Researcher: The binder covers a surface made of the target's N-terminal loop, a neighbouring patch of strands and one face of a helix. The target is a bacterial hydrogenase formation chaperone of the HypC/HybG/HupF family.

Target sequence: MCLAIPGKIISFEHLKDSPLMAKVSFGGIVKSVCMDWLPDSQVGDYVMVHVGYAISKVDEDEAEETLRLVKEMENQLNNDLNNN

Starting design, a 93-residue minibinder: SEEEEEAGASPEERRLFRILRYLRRNVEYLDPKNPKQLREESIQVLKYFRILRKYKGSPKSRRLMLRLLRKAKRKFPKEYRDEAEELMREVEN

Folding the sequences together gives this model.
């Protein structure tokens, strides 16, 4: 998925000479995300992630709804391609 | 606010507005300076719009969809602009 997807910050990676990075959970899958554009973020915050960067904060309800909508849209696309 | 606009809508209409808001954000991210990413994202945006055309919606949501399609078309690679125009005609009808 190349479009923006929301995730939850679960920890920060404290590395002296690197960009500010955080581990972000996308419904169970955890990835490292660059936080340089949102330096005031905290563990537990939800962020919209695009191409490995957190680009905006979103609230929990918006993040969960967005994930549900994206999953359903992707399911509809897969059903159309499989021609069931 | 967007929450106030959604308060009086049916559950289906609120869901449509949430999808359209998500698409609006992604149309804003389309970057002509990155051709590979632009192509990949434009294909995905078009796929989502094709799904949304199946929803009747309200006059308000239809106007928003047309506005977003027009904005996206201006950013799309040339080979996807005809498909965007066809979608706009279907939404208008």
């Amino acid at each position: 998925m190349c479009l923006a997807i929301p995730g939850k910050i679960i920890s920060f990676e404290h590395l002296k000479d690197s960009p500010l990075m955080a581990k972000v959970s996308f419904g169970g899958i955890v990835k490292s995300v660059c936080m340089d554009w949102l330096p005031d973020s905290q563990v537990g915050d939800y962020v919209m992630v695009h191409v490995g960067y957190a680009i905006s904060k979103v609230d929990e309800d918006e993040a969960e709804e967005t994930l549900r909508l994206v999953k359903e849209m992707e399911n509809q696309l897969n059903n159309d391609l499989n021609n069931n | 606010s967007e929450e106030e606009e959604e308060a009086g809508a049916s559950p289906e209409e609120r869901r449509l507005f949430r999808i359209l808001r998500y698409l609006r954000r992604n149309v804003e991210y389309l970057d002509p300076k990155n051709p590979k990413q632009l192509r990949e994202e434009s294909i995905q945006v078009l796929k989502y719009f094709r799904i949304l055309r199946k929803y009747k919606g309200s006059p308000k949501s239809r106007r928003l969809m047309l506005r977003l399609l027009r904005k996206a078309k201006r950013k799309f690679p040339k080979e996807y602009r005809d498909e965007a125009e066809e979608l706009m005609r279907e939404v208008e009808n």

How do they meet?

Modeller: All structures and binding effects here are model predictions, and experiments might show something different. The binder's second helix lies against target L3, A4, T66, L69 and V70, while its third meets target C2, L3, H50, M73 and L77. The starting sequence is our first working design.

Researcher: Binder I19 rests on target L69 and M73, and binder N26 touches target L3 and hydrogen-bonds to the A4 backbone. Would I19R with N26D make a weaker binder in the predictions?

Modeller: Yes, much weaker, so we keep the working design. The variant has no reliable pose. Arginine brings charge to a hydrophobic patch and aspartate cannot donate a side-chain hydrogen bond, so either replacement could be responsible.

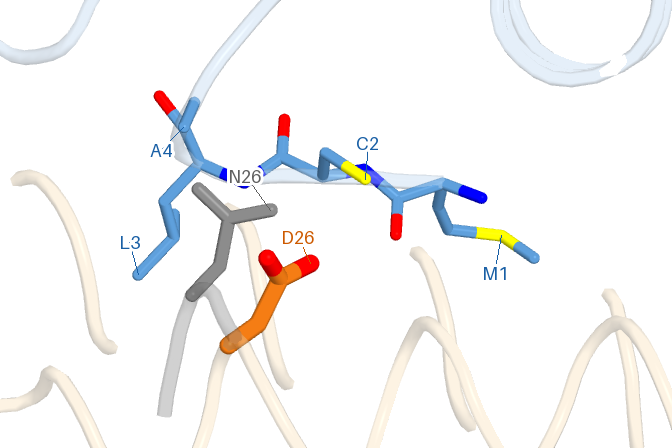
N26D beside target M1, C2, L3 and A4, with the old side chain in gray, the new one in orange and target residues in blue. Here and below, any dashes link polar atoms that lie close in one sampled model; the text follows the consensus of the predictions, so the two can differ.

Researcher: Binder I51 sits against target M73, Q76 and L77. Would I51K be preferred over the working design?

Modeller: No, the working design is predicted to bind better. Lysine keeps target Q76 and L77 and forms a salt bridge with D80, but loses M73. Binder Q44 also loses its hydrogen bond to target E74. An exposed salt bridge probably cannot repay the lost hydrophobic packing.

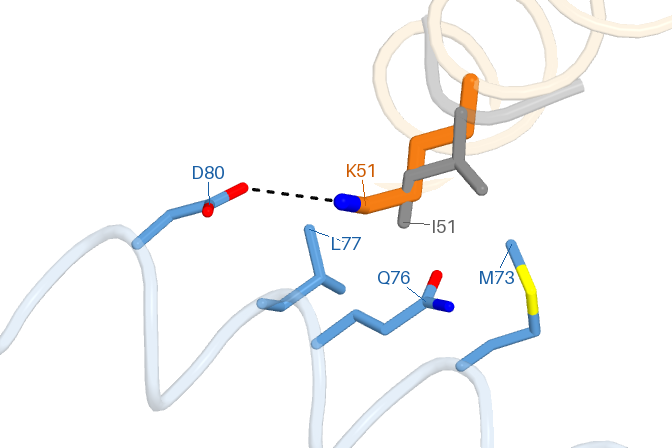
I51K with target M73, Q76, L77 and D80.

Researcher: Binder Y48 contacts target L3, M73, E74 and L77, and hydrogen-bonds to E74. In which direction does Y48K push predicted binding?

Modeller: Sharply downward, and we discard it. No dependable placement emerges. Lysine might pair with a glutamate, but a flexible, charged chain is probably a poor substitute for a ring among these hydrophobic residues.

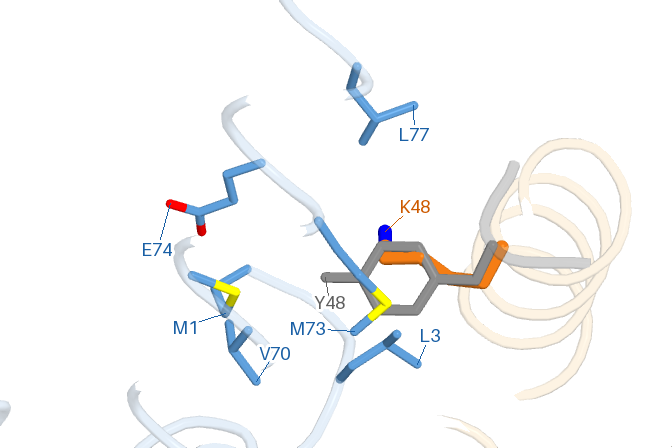
Y48K among target L3, M73, E74 and L77.

Researcher: Briefly: Y48L, at that same contact, and predicted binding?

Modeller: It impairs it severely, so tyrosine stays. Leucine reaches target L3 and M73 but neither E74 nor L77, and binder Q44 loses its bond to target E74 too. Hydrophobicity alone seems insufficient here.

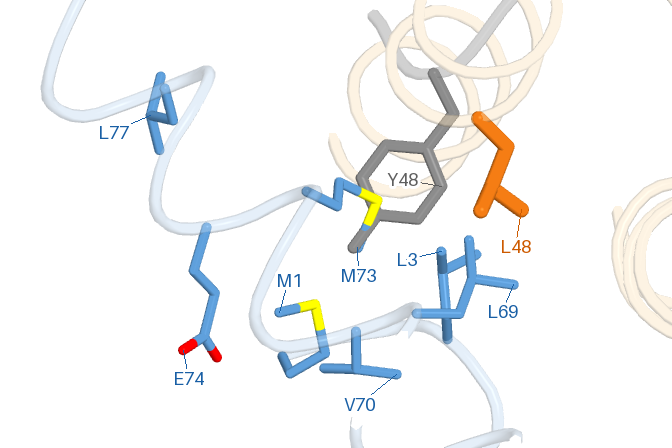
Y48L with target L3, M73, E74 and L77.

Researcher: Binder Y22 nestles against target L3, A4, T66 and V70, with a hydrogen bond to the A4 backbone. Does Y22A leave the computed affinity intact?

Modeller: No, it drops steeply, and the replacement is set aside. The model cannot place this variant with confidence. A methyl group presumably leaves the space between the target's loop and helix unfilled, and it offers no hydrogen bond.

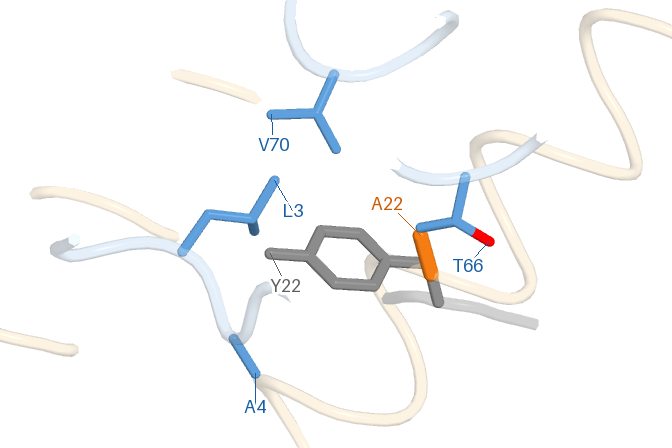
Y22A facing target L3, A4, T66 and V70.

Researcher: Binder K47 touches only target L77. If K47F were the only difference, would predicted binding remain the same?

Modeller: No, it would decrease greatly, so lysine stays. The pose becomes uncertain. Phenylalanine beside a leucine looks chemically reasonable, and the contacts do not explain this result.

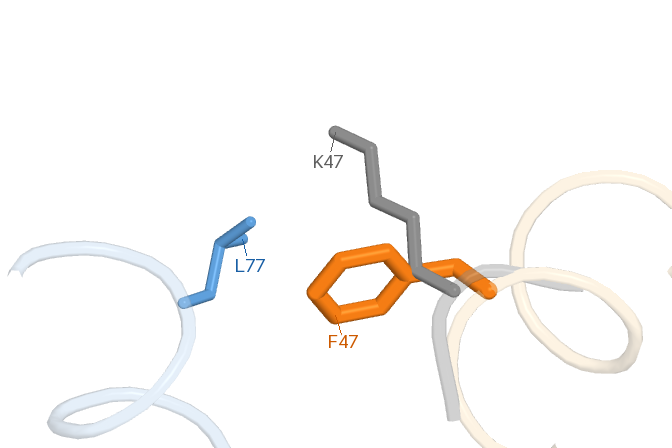
K47F next to target L77.

Researcher: Take Y22W with I51L, replacing the binder tyrosine by target L3 and A4 and the isoleucine on target M73, Q76 and L77. Is that expected to be a weaker binder?

Modeller: Not weaker; it is predicted to be stronger, and it becomes the working design. Tryptophan keeps target L3, T66, V70 and the A4 backbone bond, and extends to M1 and M73. Leucine keeps all three of isoleucine's partners. The salt bridge to target E62 passes from binder R25 to R21, and binder Q44 loses its bond to target E74. The larger ring may fill the site better, but the two replacements cannot be credited separately.

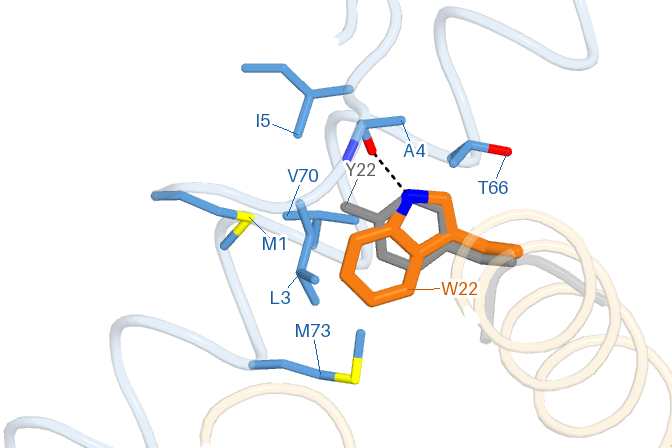
Y22W with target M1, L3, A4, T66, V70 and M73.

Researcher: Binder Y29 lies on target A4, H50 and I55. Would Y29E be preferred?

Modeller: No; neither is predicted to bind appreciably better, so the working design stands. Glutamate retains only target I55, which suggests that the tyrosine ring contributes little overall.

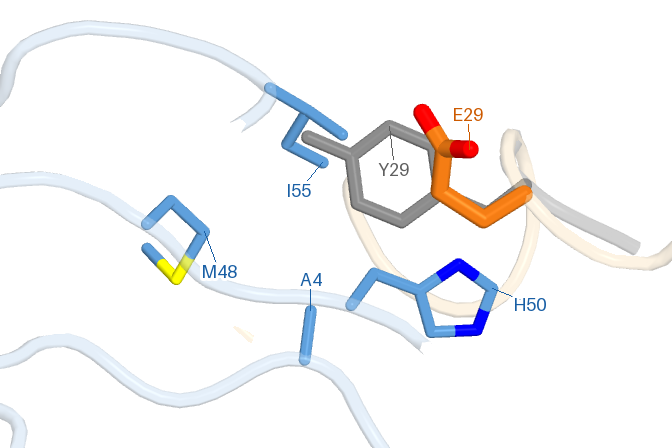
Y29E near target A4, H50 and I55.

Researcher: Binder R15 touches target L69 and sits near the like-charged R68, while binder Q37 just grazes target H50 and V51. Which way do R15Q and Q37T together push predicted binding?

Modeller: Nowhere; it stays about level, and we adopt neither. Glutamine keeps target L69 without the charge repulsion, threonine makes no lasting contact, and binder K54 loses its salt bridge to target D80. These peripheral effects may be small or may cancel.

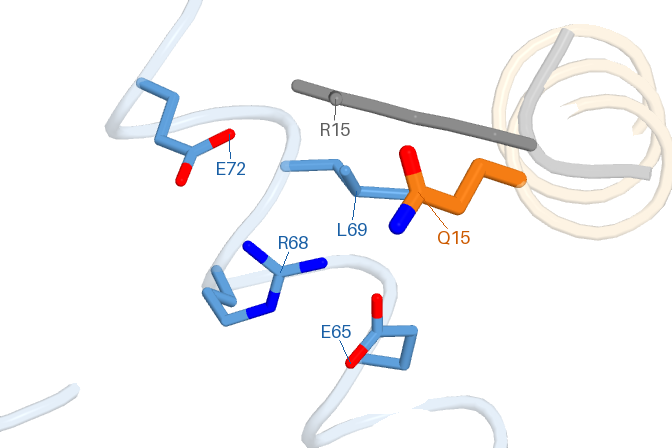
R15Q with target E65, R68, L69 and E72.

Researcher: Binder Y48 now contacts target M1, L3, M73 and L77. In short, Y48H and predicted binding?

Modeller: It improves it, and H48 joins the working design. Histidine gives up target M1 and L3, keeps M73 and L77, and hydrogen-bonds to E74, which tyrosine has stopped doing in this background. A compact ring with a polar edge plausibly suits a site where hydrophobic residues border an acid.

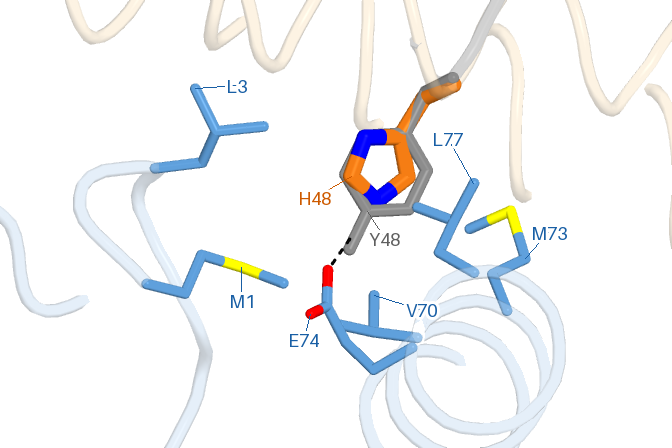
Y48H among target M1, L3, M73, E74 and L77.

Researcher: Binder R25 leans on target M48. Does R25Q leave the modelled affinity intact?

Modeller: Yes, essentially intact, and without a gain we retain arginine. Glutamine only brushes target M48, and binder R18 slips off target T66. Neither contact seems decisive.

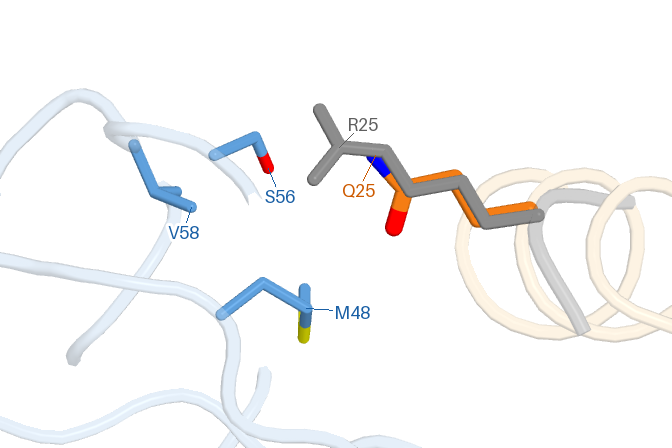
R25Q near target M48, S56 and V58.

Researcher: Binder E40 makes only glancing contact with target C2. With E40G as the sole difference, would predicted binding remain the same?

Modeller: No, it would fall a long way, so glutamate stays. Glycine has no stable target contact. Binder W22 loses target M73, although binder E41 gains packing against target H50 and binder H48 against target L3. Glycine may loosen the third helix, which would explain how so minor a contact position can matter.

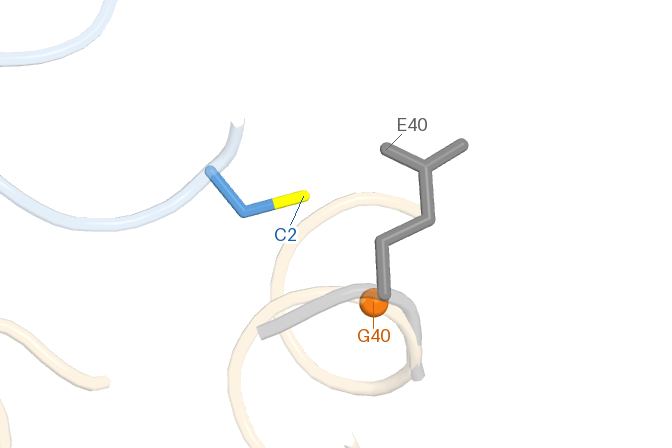
E40G beside target C2.

Researcher: Binder W22 spans target M1, L3, T66, V70 and M73 and bonds to the A4 backbone. Does the model make W22M a weaker binder?

Modeller: Yes, far weaker, and we keep tryptophan. No trustworthy pose is found. Methionine is hydrophobic, but it lacks both the broad rigid ring and the hydrogen-bond donor, which probably act together here.

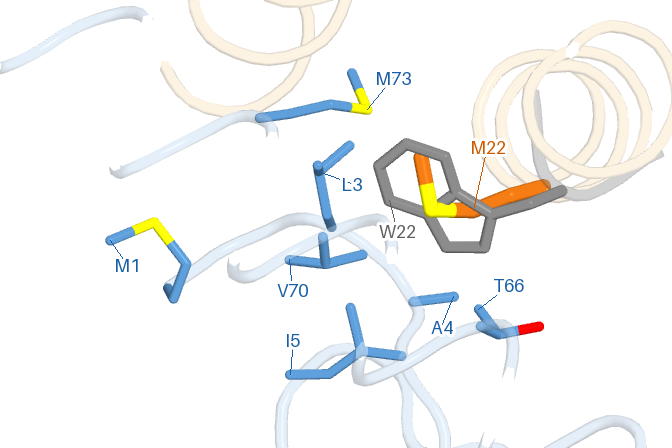
W22M with target L3, A4, T66, V70 and M73.

Researcher: Binder K33, in a loop, has no persistent target contact, while binder H48 touches target M73 and L77 and bonds to E74. Would K33N with H48I be preferred?

Modeller: No, the working design is predicted to bind much better. Asparagine also stays clear of the target, and isoleucine keeps only target L77. New salt bridges from binder R15 to target E72 and binder R18 to target E65 do not rescue the variant. The earlier leucine result points toward position 48, though K33N is not tested alone.

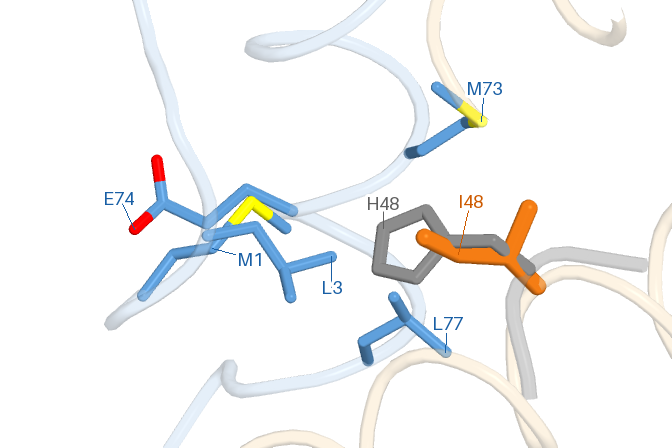
H48I with target M73, E74 and L77.

Researcher: Now R25N, at the contact with target M48, together with H48D, at the contact with target M73, E74 and L77. In which direction does predicted binding move?

Modeller: Steeply downward, so neither is carried forward. The variant has no convincing pose. Aspartate would put a negative charge near target E74, a likely repulsion, but R25N may contribute as well.

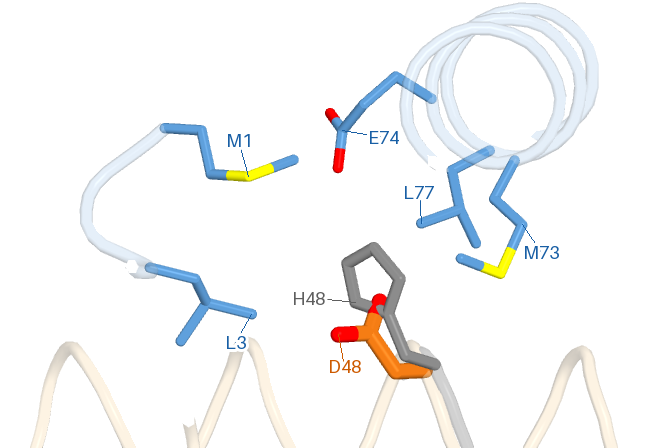
H48D, with the variant overlaid on the earlier design's pose, near target M73, E74 and L77.

Researcher: Binder R18 lies along target E62, E65, T66 and L69, with a salt bridge to E62, and binder Y29 still covers target A4, H50 and I55. Briefly: R18K plus Y29F, and predicted binding?

Modeller: The pair impairs it and is dropped. Lysine moves the salt bridge to target E65 and loses E62 and T66, while phenylalanine keeps tyrosine's partners. That hints that arginine's longer reach matters, without isolating it.

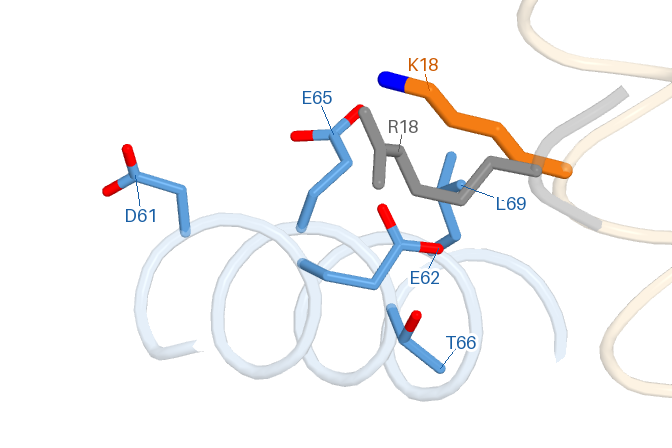
R18K with target E62, E65, T66 and L69.

Researcher: Does Y29L alone, at that contact with target A4, H50 and I55, leave the computed affinity unchanged?

Modeller: No, it actually increases, and L29 enters the working design. Leucine keeps target H50 and I55 but not A4, and binder R25 leaves target M48. Fewer contacts do not explain a gain; perhaps leucine fits this patch more easily or better stabilises the binder's helix.

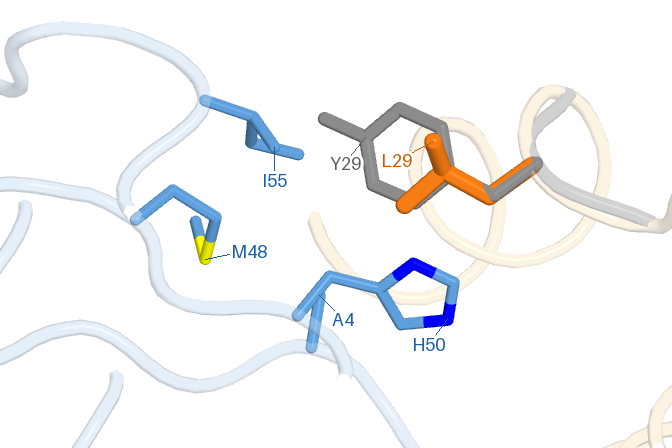
Y29L with target A4, M48, H50 and I55.

Researcher: Binder W22 now touches target L3, T66, V70 and M73, and still bonds to the A4 backbone. If W22F were the only difference, would predicted binding hold?

Modeller: No, it would decrease heavily, so tryptophan remains. Phenylalanine keeps those packing partners and adds target I5, but cannot make the hydrogen bond. Binder R18 also loses packing against target E62 and T66. Tyrosine and tryptophan both donate that bond, whereas alanine, methionine and phenylalanine cannot, which suggests that it is central.

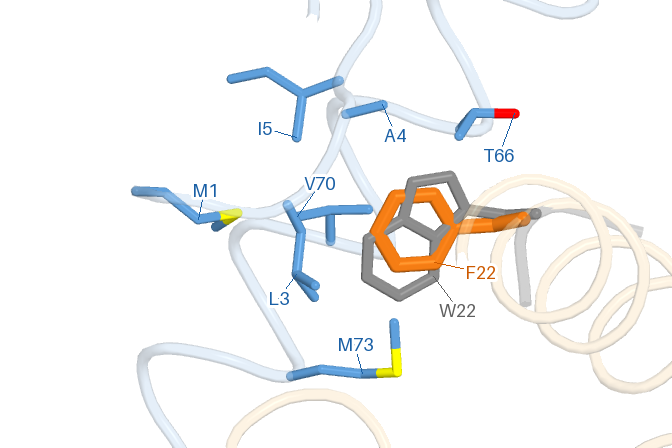
W22F with target L3, A4, I5, T66, V70 and M73.

Researcher: Which design is the best overall?

Modeller: The one carrying Y22W, Y29L, Y48H and I51L. It has a confidently modelled interface and is predicted to bind far better than the start.

Its sequence is: SEEEEEAGASPEERRLFRILRWLRRNVELLDPKNPKQLREESIQVLKHFRLLRKYKGSPKSRRLMLRLLRKAKRKFPKEYRDEAEELMREVEN

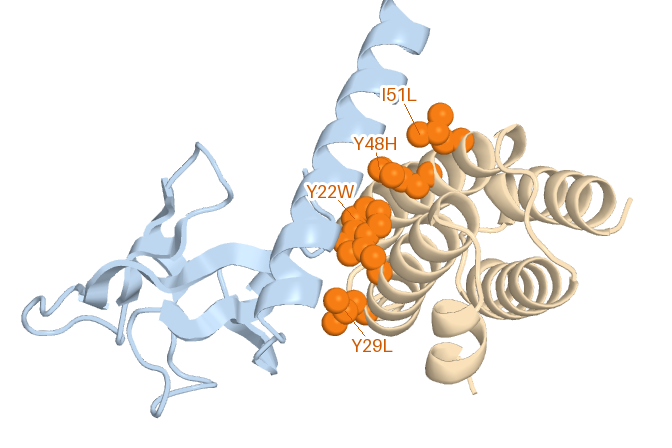
The final complex, with the target in pale blue, the binder in pale orange and the side chains that differ from the start as orange spheres.

Researcher: So what does this target want from a binder?

Modeller: The predictions favor a large aromatic hydrogen-bond donor at binder position 22, wedged among target L3, T66, V70 and M73 and bonded to the A4 backbone, which binder N26 also bonds to. At binder 48 they favor a ring with a polar edge against target M73 and L77, histidine above all. Its bond to target E74 is absent from the final model, so that bond may not be the whole explanation.

Around these, the predictions favor aliphatic binder residues: I19 on target L69 and M73, L51 on target M73, Q76 and L77, and L29 on target H50 and I55. In the preferred design, binder R18 and R21 pair with target E62, and binder E41 bonds to target H50. Binder positions 15, 25 and 37 appear more tolerant.

The predictions argue against losing the donor at binder 22, aliphatic or charged side chains at 48, lysine at 51, phenylalanine at 47 and glycine at 40. They also disfavor charging binder 19 and 26 together, and trading hydrophobic packing for a salt bridge at the rim.